# Designing a minibinder for an Aphanomyces astaci protein

The target is the reverse transcriptase zinc-binding domain-containing protein of Aphanomyces astaci.

Target sequence: MDVHLLPIFGDLKFRLQHNALGFLYKYGWRRDSVACVHGCPSRETGGHLFWDCTLAQNVWNPFLTAMAPIYGALTWRTLLYTDAYDPPPVEKKTYQLELFTLIGLVRAIVFRQLWLNRNRVLYKAIPNVDAVTIIAQVSSFLHLKSTQ

Starting binder: ARRRALREFRARRRARRADMQRLMDESLASLVANSSGRSPEEIRAMQRIIRQLFEILVEMLDRNDEREEREIERA

In silico complex, binder last:
């Protein structure tokens, strides 16, 4: 199986919660730029990279829109922290575990694709991919997971 | 007793599958109802995402149901 990077999908949320990712804001003491690699004036923090950045919002938008009828309005807090997950309505509680697992899967895939794209820009000097390309990548992994 | 248990389990399995279909249909209807100002292309893309999400839910249910059905067959 040539997917040794796939187990990292589940680990990325854990590293983000425990501040274990090497965002640029942590390296300002080296006098490198700490601004968003995609050109925003904001510092590169986890919240910016995975949520507030225009690229991140454009990637999230179709998925958040599609998920809203199932989950209601999702927030950065509900995506990052398990304790912020609001369970489905009482009459639908029989699917609560599956709904929780599904939102976790979508989150893991989106976070991973945003992180991989950021690393390609920063370390390989590859131009930014647009949100459409990243959306297609997320959809491809969702399709792959649906066939397991 | 085992035959009755399998019959009842299979009935519950069918009911849960029908619930998934209803939930998907409701989600698709809600998307369309709340899509004022969106292009037809945007709506179709979001519909594909909803269907992908429900395919994953159905697959999770099917895997768990197959496992449980084998447990009942062994009892």
């Amino acid at each position: 199986m040539d997917v040794h990077l796939l187990p990292i999908f589940g680990d990325l949320k854990f590293r983000l919660q425990h501040n274990a990712l090497g965002f640029l804001y942590k390296y300002g003491w080296r006098r490198d730029s700490v601004a968003c690699v995609h050109g925003c004036p904001s510092r590169e923090t986890g919240g910016h990279l995975f949520w507030d950045c225009t690229l991140a919002q454009n990637v999230w938008n179709p998925f958040l829109t599609a998920m809203a009828p199932i989950y209601g309005a999702l927030t950065w807090r509900t995506l990052l922290y398990t304790d912020a997950y609001d369970p489905p309505p009482v009459e639908k509680k029989t699917y609560q575990l599956e709904l929780f697992t599904l939102i976790g899967l979508v989150r893991a895939i989106v976070f991973r694709q945003l992180w991989l794209n950021r690393n390609r820009v920063l370390y390989k000097a590859i131009p930014n991919v647009d949100a459409v390309t990243i959306i297609a990548q997320v959809s491809s992994f969702l399709h792959l997971k649906s066939t397991q | 007793a085992r035959r009755r248990a399998l019959r009842e389990f299979r009935a519950r399995r069918r009911a849960r599958r029908a619930d998934m279909q209803r939930l998907m249909d409701e989600s698709l209807a809600s998307l369309v109802a709340n899509s004022s100002g969106r292009s037809p292309e945007e709506i179709r893309a979001m519909q594909r995402i909803i269907r992908q999400l429900f395919e994953i839910l159905v697959e999770m249910l099917d895997r768990n149901d197959e496992r449980e059905e084998r447990e009942i067959e062994r009892a």

Every structure and outcome here is predicted by computation, not measured.

## 1. F54W

Q: Binder residue F54 rests against target I70. What would you anticipate for binding from F54W?

A: A large predicted decline. W54 still meets I70, but the binder shifts, and its D19 loses a hydrogen bond to target Y95. The larger ring probably cannot fit without displacing the binder.

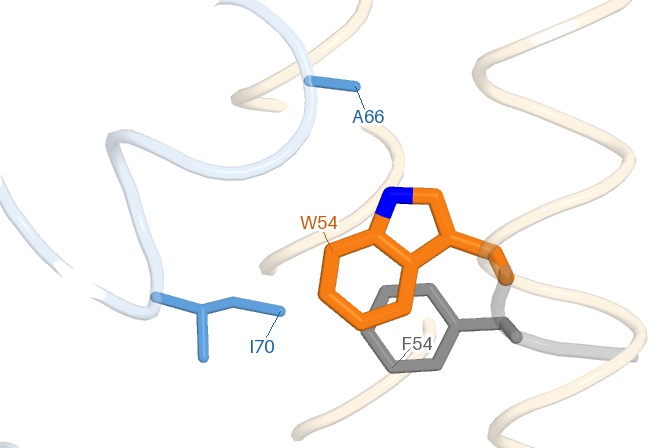
F54W beside target A66 and I70, with the old side chain gray, the new one orange and target residues blue. The close-ups each come from a single predicted structure, whose polar contacts are dashed; the text goes by what most predictions agree on, which may be fewer bonds.

## 2. L23F, I49T, I50Y

Q: The binder's L23 touches target K92 and Y95, I49 touches P62, F63 and A66, and I50 touches A66. With L23F, I49T and I50Y, does it hold on any differently?

A: Yes, its predicted hold is far weaker. F23 and Y50 reach target I70, but T49 loses P62, and binder residues 16, 19 and 23 all leave Y95. No single mutation can be blamed.

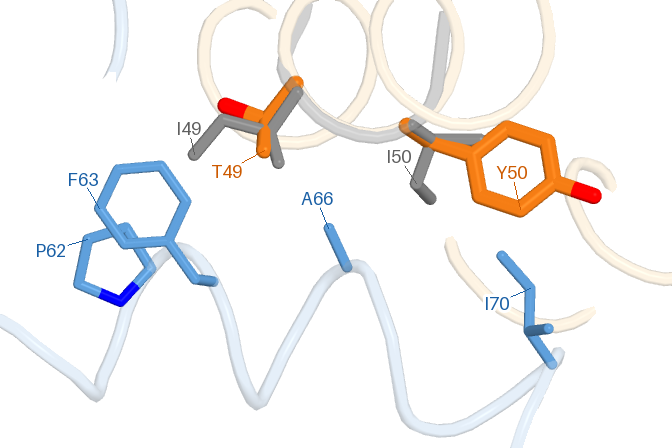
I49T and I50Y with target P62, F63, A66 and I70.

## 3. L61V

Q: Binder L61 lies against target Y95 and E98. Might L61V be expected to bind more poorly?

A: No, it should bind better, and it becomes the incumbent, the best design so far. V61 keeps both partners, while binder R16 gains a hydrogen bond to target T94 and binder D19 a salt bridge to K93. The shorter side chain may let the binder's first helix settle against this target loop.

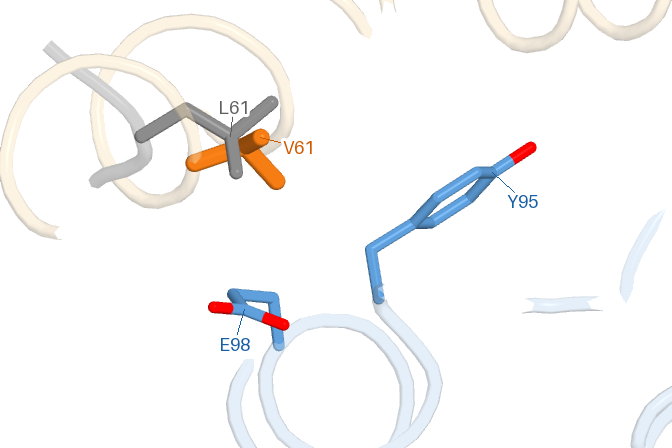
L61V with target Y95 and E98.

## 4. R48Q

Q: Binder R48 has no lasting contact with the target. Is R48Q a gain or a loss?

A: Seemingly neither: predicted binding is about the same, and the incumbent stays. Q48 makes no lasting contact either, which probably explains why removing the charge matters little.

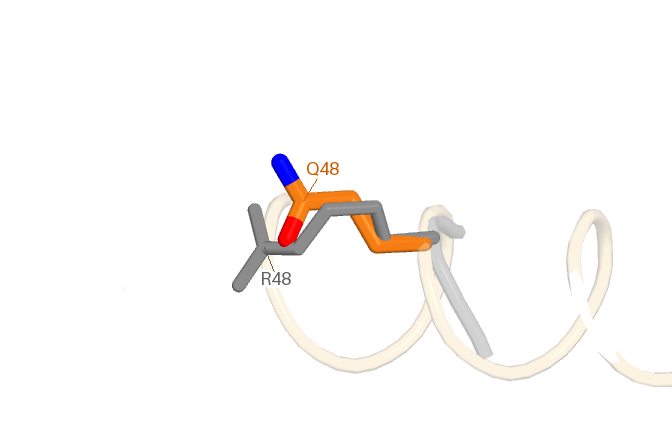
R48Q, with no target residue close enough to draw.

## 5. D19T

Q: Binder D19 forms a salt bridge with target K93 and a hydrogen bond with Y95. True or false: D19T strengthens binding.

A: False; predicted binding is much weaker. T19 only grazes target E91 and Y95, and binder R16 lets go of T94. Neutral threonine cannot form the salt bridge, which likely helped secure this loop.

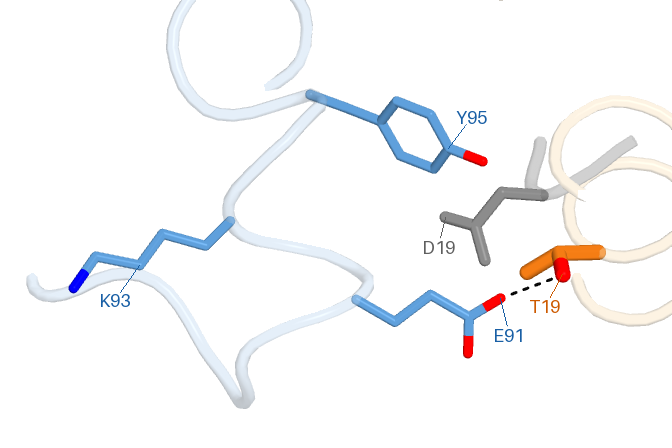
D19T with target E91, K93 and Y95.

## 6. S27I

Q: Binder S27 sits against target P69. How does S27I compare with the incumbent in affinity?

A: It is predicted to fall far short. I27 meets target M67 and I70 instead, the binder moves, and its I49 loses F63 and A66. A bulky, branched side chain seems to crowd this spot.

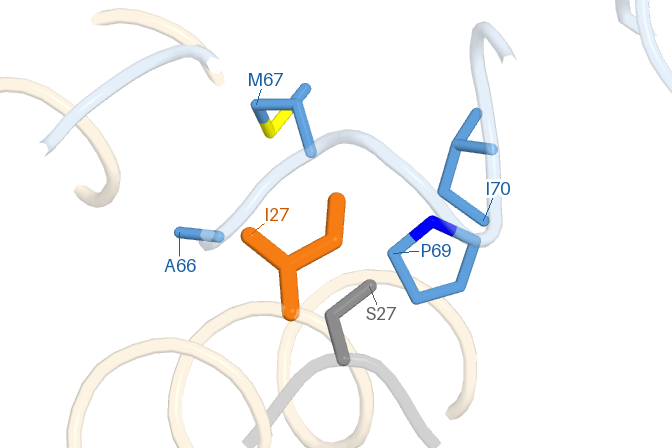
S27I with target A66, M67, P69 and I70.

## 7. M20Y, L23I, I56L

Q: The binder's M20 touches target Y95, L23 brushes P69, I70 and Y95, and I56 contacts L102, L105, L142 and S146. What would you anticipate from M20Y, L23I and I56L?

A: A steep decline in predicted binding. The binder repositions, with Y20 on target I70, I23 on P69 and L56 no longer on L105. Its bonds to K93 and T94 disappear, a plausible cost that cannot be assigned to one mutation.

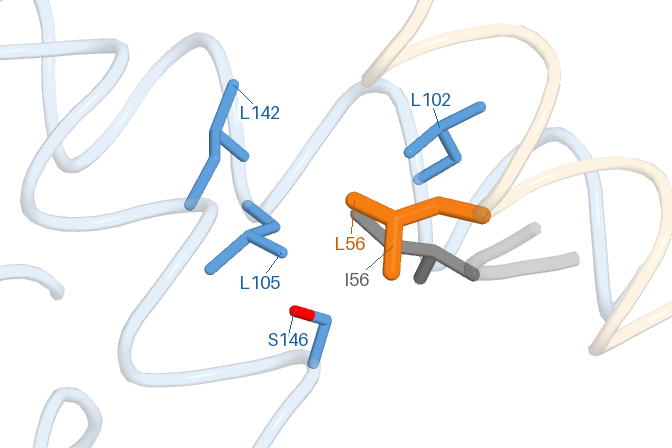
I56L with target L102, L105, L142 and S146.

## 8. S27Y, I56N, M60N

Q: Binder S27 meets target P69, I56 covers the patch around L105, and M60 touches E98, T101 and L102. Do S27Y, I56N and M60N change the binder's hold?

A: Yes, it is predicted to be far weaker, and no reliable bound arrangement emerges. Polar asparagines probably suit the leucine-rich surface poorly, though tyrosine at 27 could also be responsible.

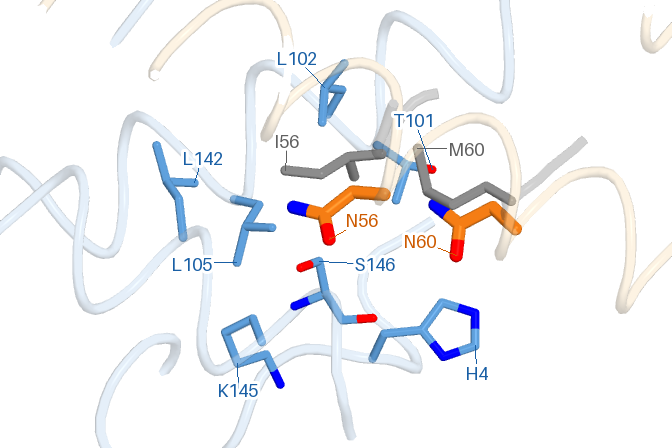
I56N and M60N with target residues including T101, L102, L105 and L142.

## 9. S27V

Q: Binder S27 lies on target P69. Might S27V be expected to bind more poorly?

A: Yes, much poorer binding is expected. V27 keeps P69, yet binder R16 and D19 lose their bonds to target T94 and K93. As with isoleucine, extra bulk may disturb the first helix, although the local contacts do not show how.

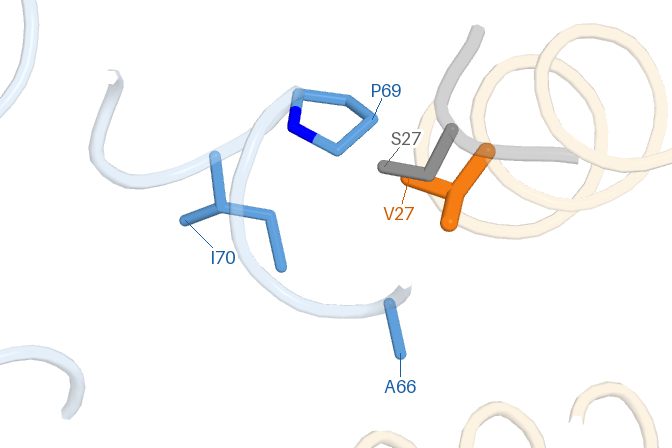
S27V with target A66, P69 and I70.

## 10. S27K, I49S, N64H

Q: Binder S27 touches target P69, I49 touches P62, F63 and A66, and N64 hydrogen-bonds to E98. Are S27K, I49S and N64H together a gain or a loss?

A: Seemingly a large loss in the prediction. In a shifted arrangement, K27 adds target T65, H64 adds Y95, and S49 trades P62 and A66 for a hydrogen bond to S139. These additions apparently cannot offset the lost packing and broken bonds to K93 and T94.

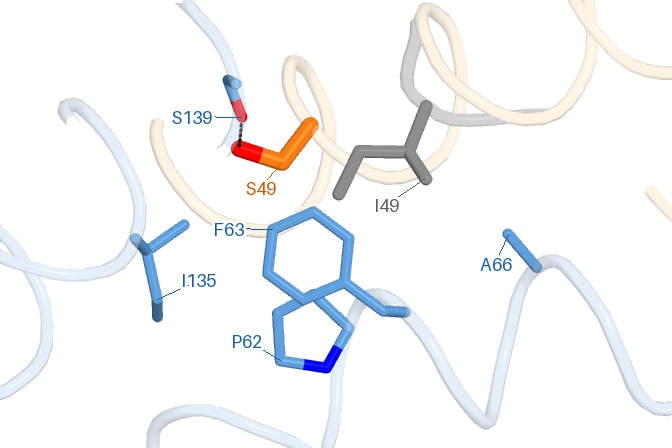
I49S with target P62, F63, A66, I135 and S139.

## 11. Q52N, L57I, N64Y

Q: Binder Q52 hydrogen-bonds to the backbone of target S139, L57 contacts Y95, E98 and L99, and N64 bonds to E98. True or false: Q52N, L57I and N64Y strengthen binding.

A: False; predicted binding is far weaker, with no dependable placement on the target. Shorter reach at 52, altered branching at 57 or bulk at 64 might each contribute, but there are no trustworthy contacts to judge by.

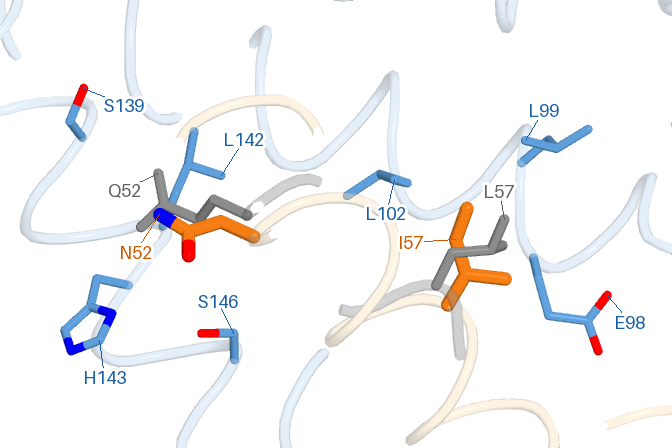
L57I and Q52N with target residues including E98, L99, L102 and S139.

## 12. L53M

Q: Binder L53 rests on target L102. How does L53M compare with the incumbent in affinity?

A: It matches it closely in the prediction and is not kept. Flexible M53 also reaches target F63, M67 and V106, but binder S27 loses P69 and M46 loses T65. The gains and losses may cancel.

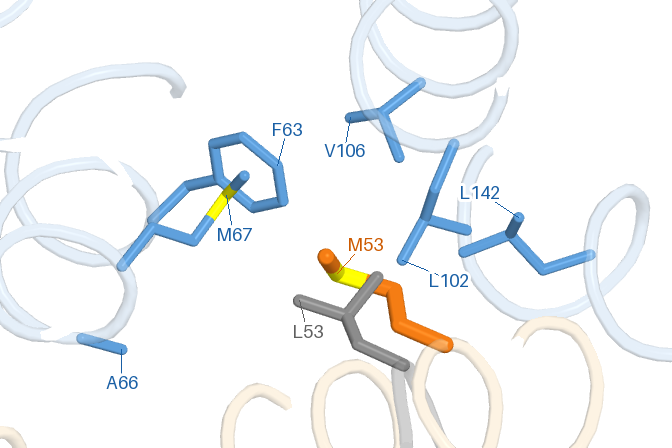
L53M with target F63, A66, M67, L102, V106 and L142.

## 13. M20I, R48Q, E59R

Q: Binder M20 touches target Y95, R48 has no lasting partner, and E59 scarcely reaches S146. What would you anticipate from M20I, R48Q and E59R?

A: A predicted improvement, and all three mutations pass into the new incumbent. I20 keeps Y95 and Q48 remains free, while R59 hydrogen-bonds to the backbone of target S146, T147 and Q148. Binder E55 also gains a bond to S146. Arginine's reach and multiple donor groups plausibly suit the end of the target chain, although E59R is not tested alone.

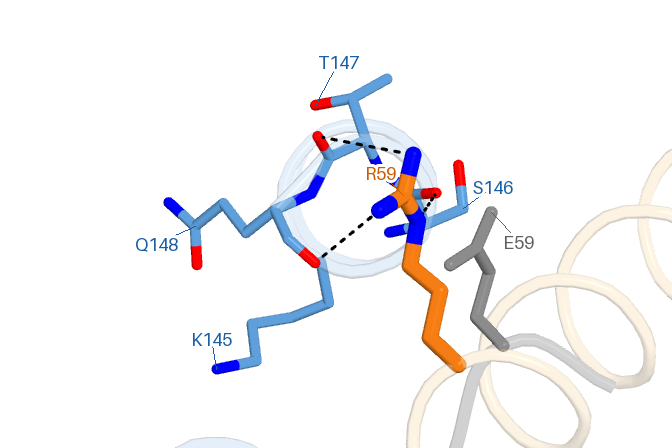
E59R with target K145, S146, T147 and Q148.

## 14. R59Y

Q: Binder R59 bonds to the backbone of target S146, T147 and Q148. With R59Y, does the binder hold on any differently?

A: Yes, it loses much of its predicted hold. Y59 lies against target M1 instead, and the binder shifts. Tyrosine's single hydroxyl presumably cannot replace arginine's network of hydrogen bonds.

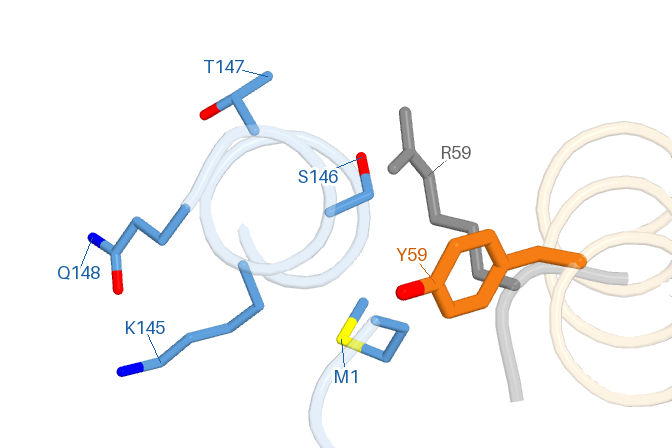
R59Y with target M1, K145, S146, T147 and Q148.

## 15. D19E, R59Q, N64R

Q: Binder D19 engages target K93 and Y95, R59 holds S146 through Q148, and N64 bonds to E98. Might D19E, R59Q and N64R be expected to weaken binding?

A: Yes, far poorer binding is expected. The binder moves, and although R64 gains a salt bridge to target E98 and a bond to the T94 backbone, E19 and Q59 hardly contact the target. Losing both polar anchors likely outweighs the additions, but the mutations are not separated.

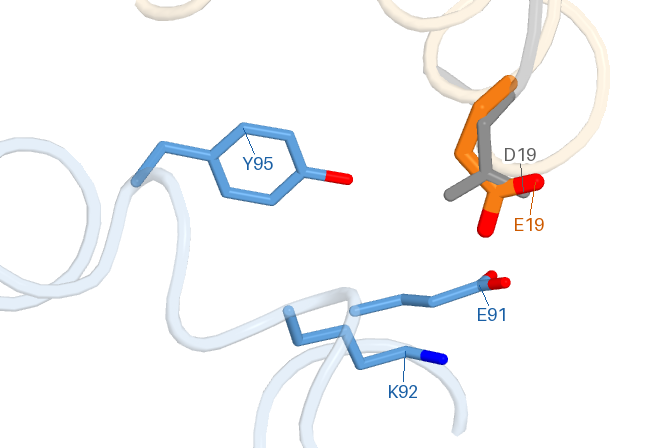
D19E with target E91, K92 and Y95, the old binder overlaid on the new pose.

## 16. L23F, E55D, N64L

Q: Binder L23 touches target Y95, E55 hydrogen-bonds to S146, and N64 to E98. Are L23F, E55D and N64L a gain or a loss?

A: Seemingly a wash in the prediction, so the incumbent stays. F23 adds target I70, K92 and L99, while D55 and L64 give up the hydrogen bonds and binder D19 loses its salt bridge to K93. Broader packing may compensate for the missing polar contacts.

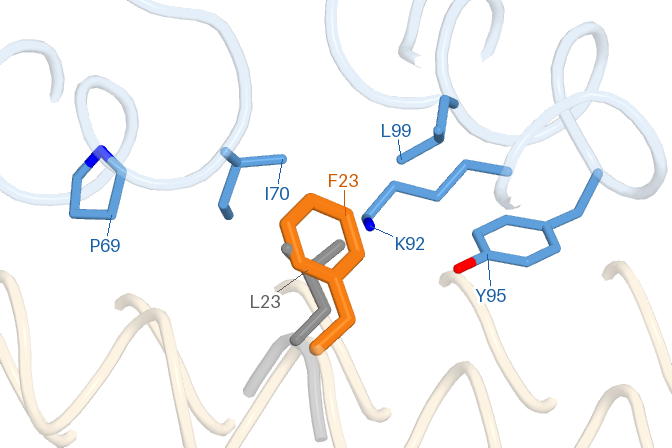
L23F with target P69, I70, K92, Y95 and L99.

## What the predictions favor

The best design is variant 13, carrying M20I, R48Q, E59R and L61V. It has a confidently modelled interface and is predicted to bind far better than the start.

Final binder: ARRRALREFRARRRARRADIQRLMDESLASLVANSSGRSPEEIRAMQQIIRQLFEILVRMVDRNDEREEREIERA

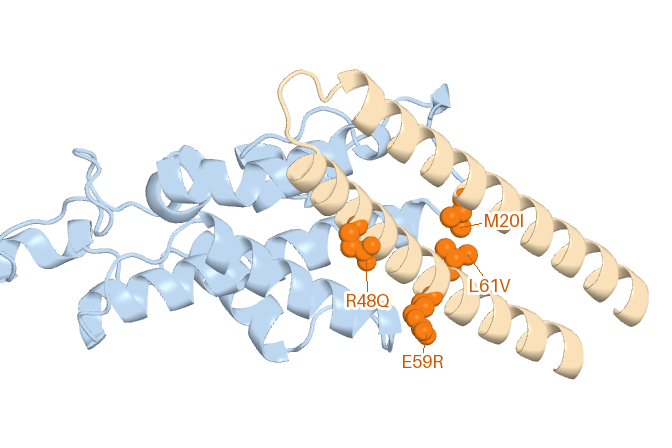
The final complex, with the target pale blue, the binder pale orange and side chains that differ from the start as orange spheres.

The predictions favor a nonpolar core on the binder's second helix. I49, I50 and F54 cover the target surface from P62 to I70, while L53, I56, L57 and M60 cover the region around L99, L102, L105 and L142. Methionine is tolerated at 53, and valine is preferred to leucine at 61, beside target Y95.

Polar anchors flank this core. On one side, binder R16 and D19 hold target K93, T94 and Y95. On the other, binder R59 bonds to the backbone of S146 through Q148. Position 48, away from the contacts, accepts arginine or glutamine.

The predictions argue against enlarging binder S27, or placing tryptophan at 54, threonine at 19 or tyrosine at 59. Polar replacements at 49, 56 and 60 also fare badly, though they are seen only alongside other mutations. Extra contacts at one position are no sure gain when the rest of the interface loosens.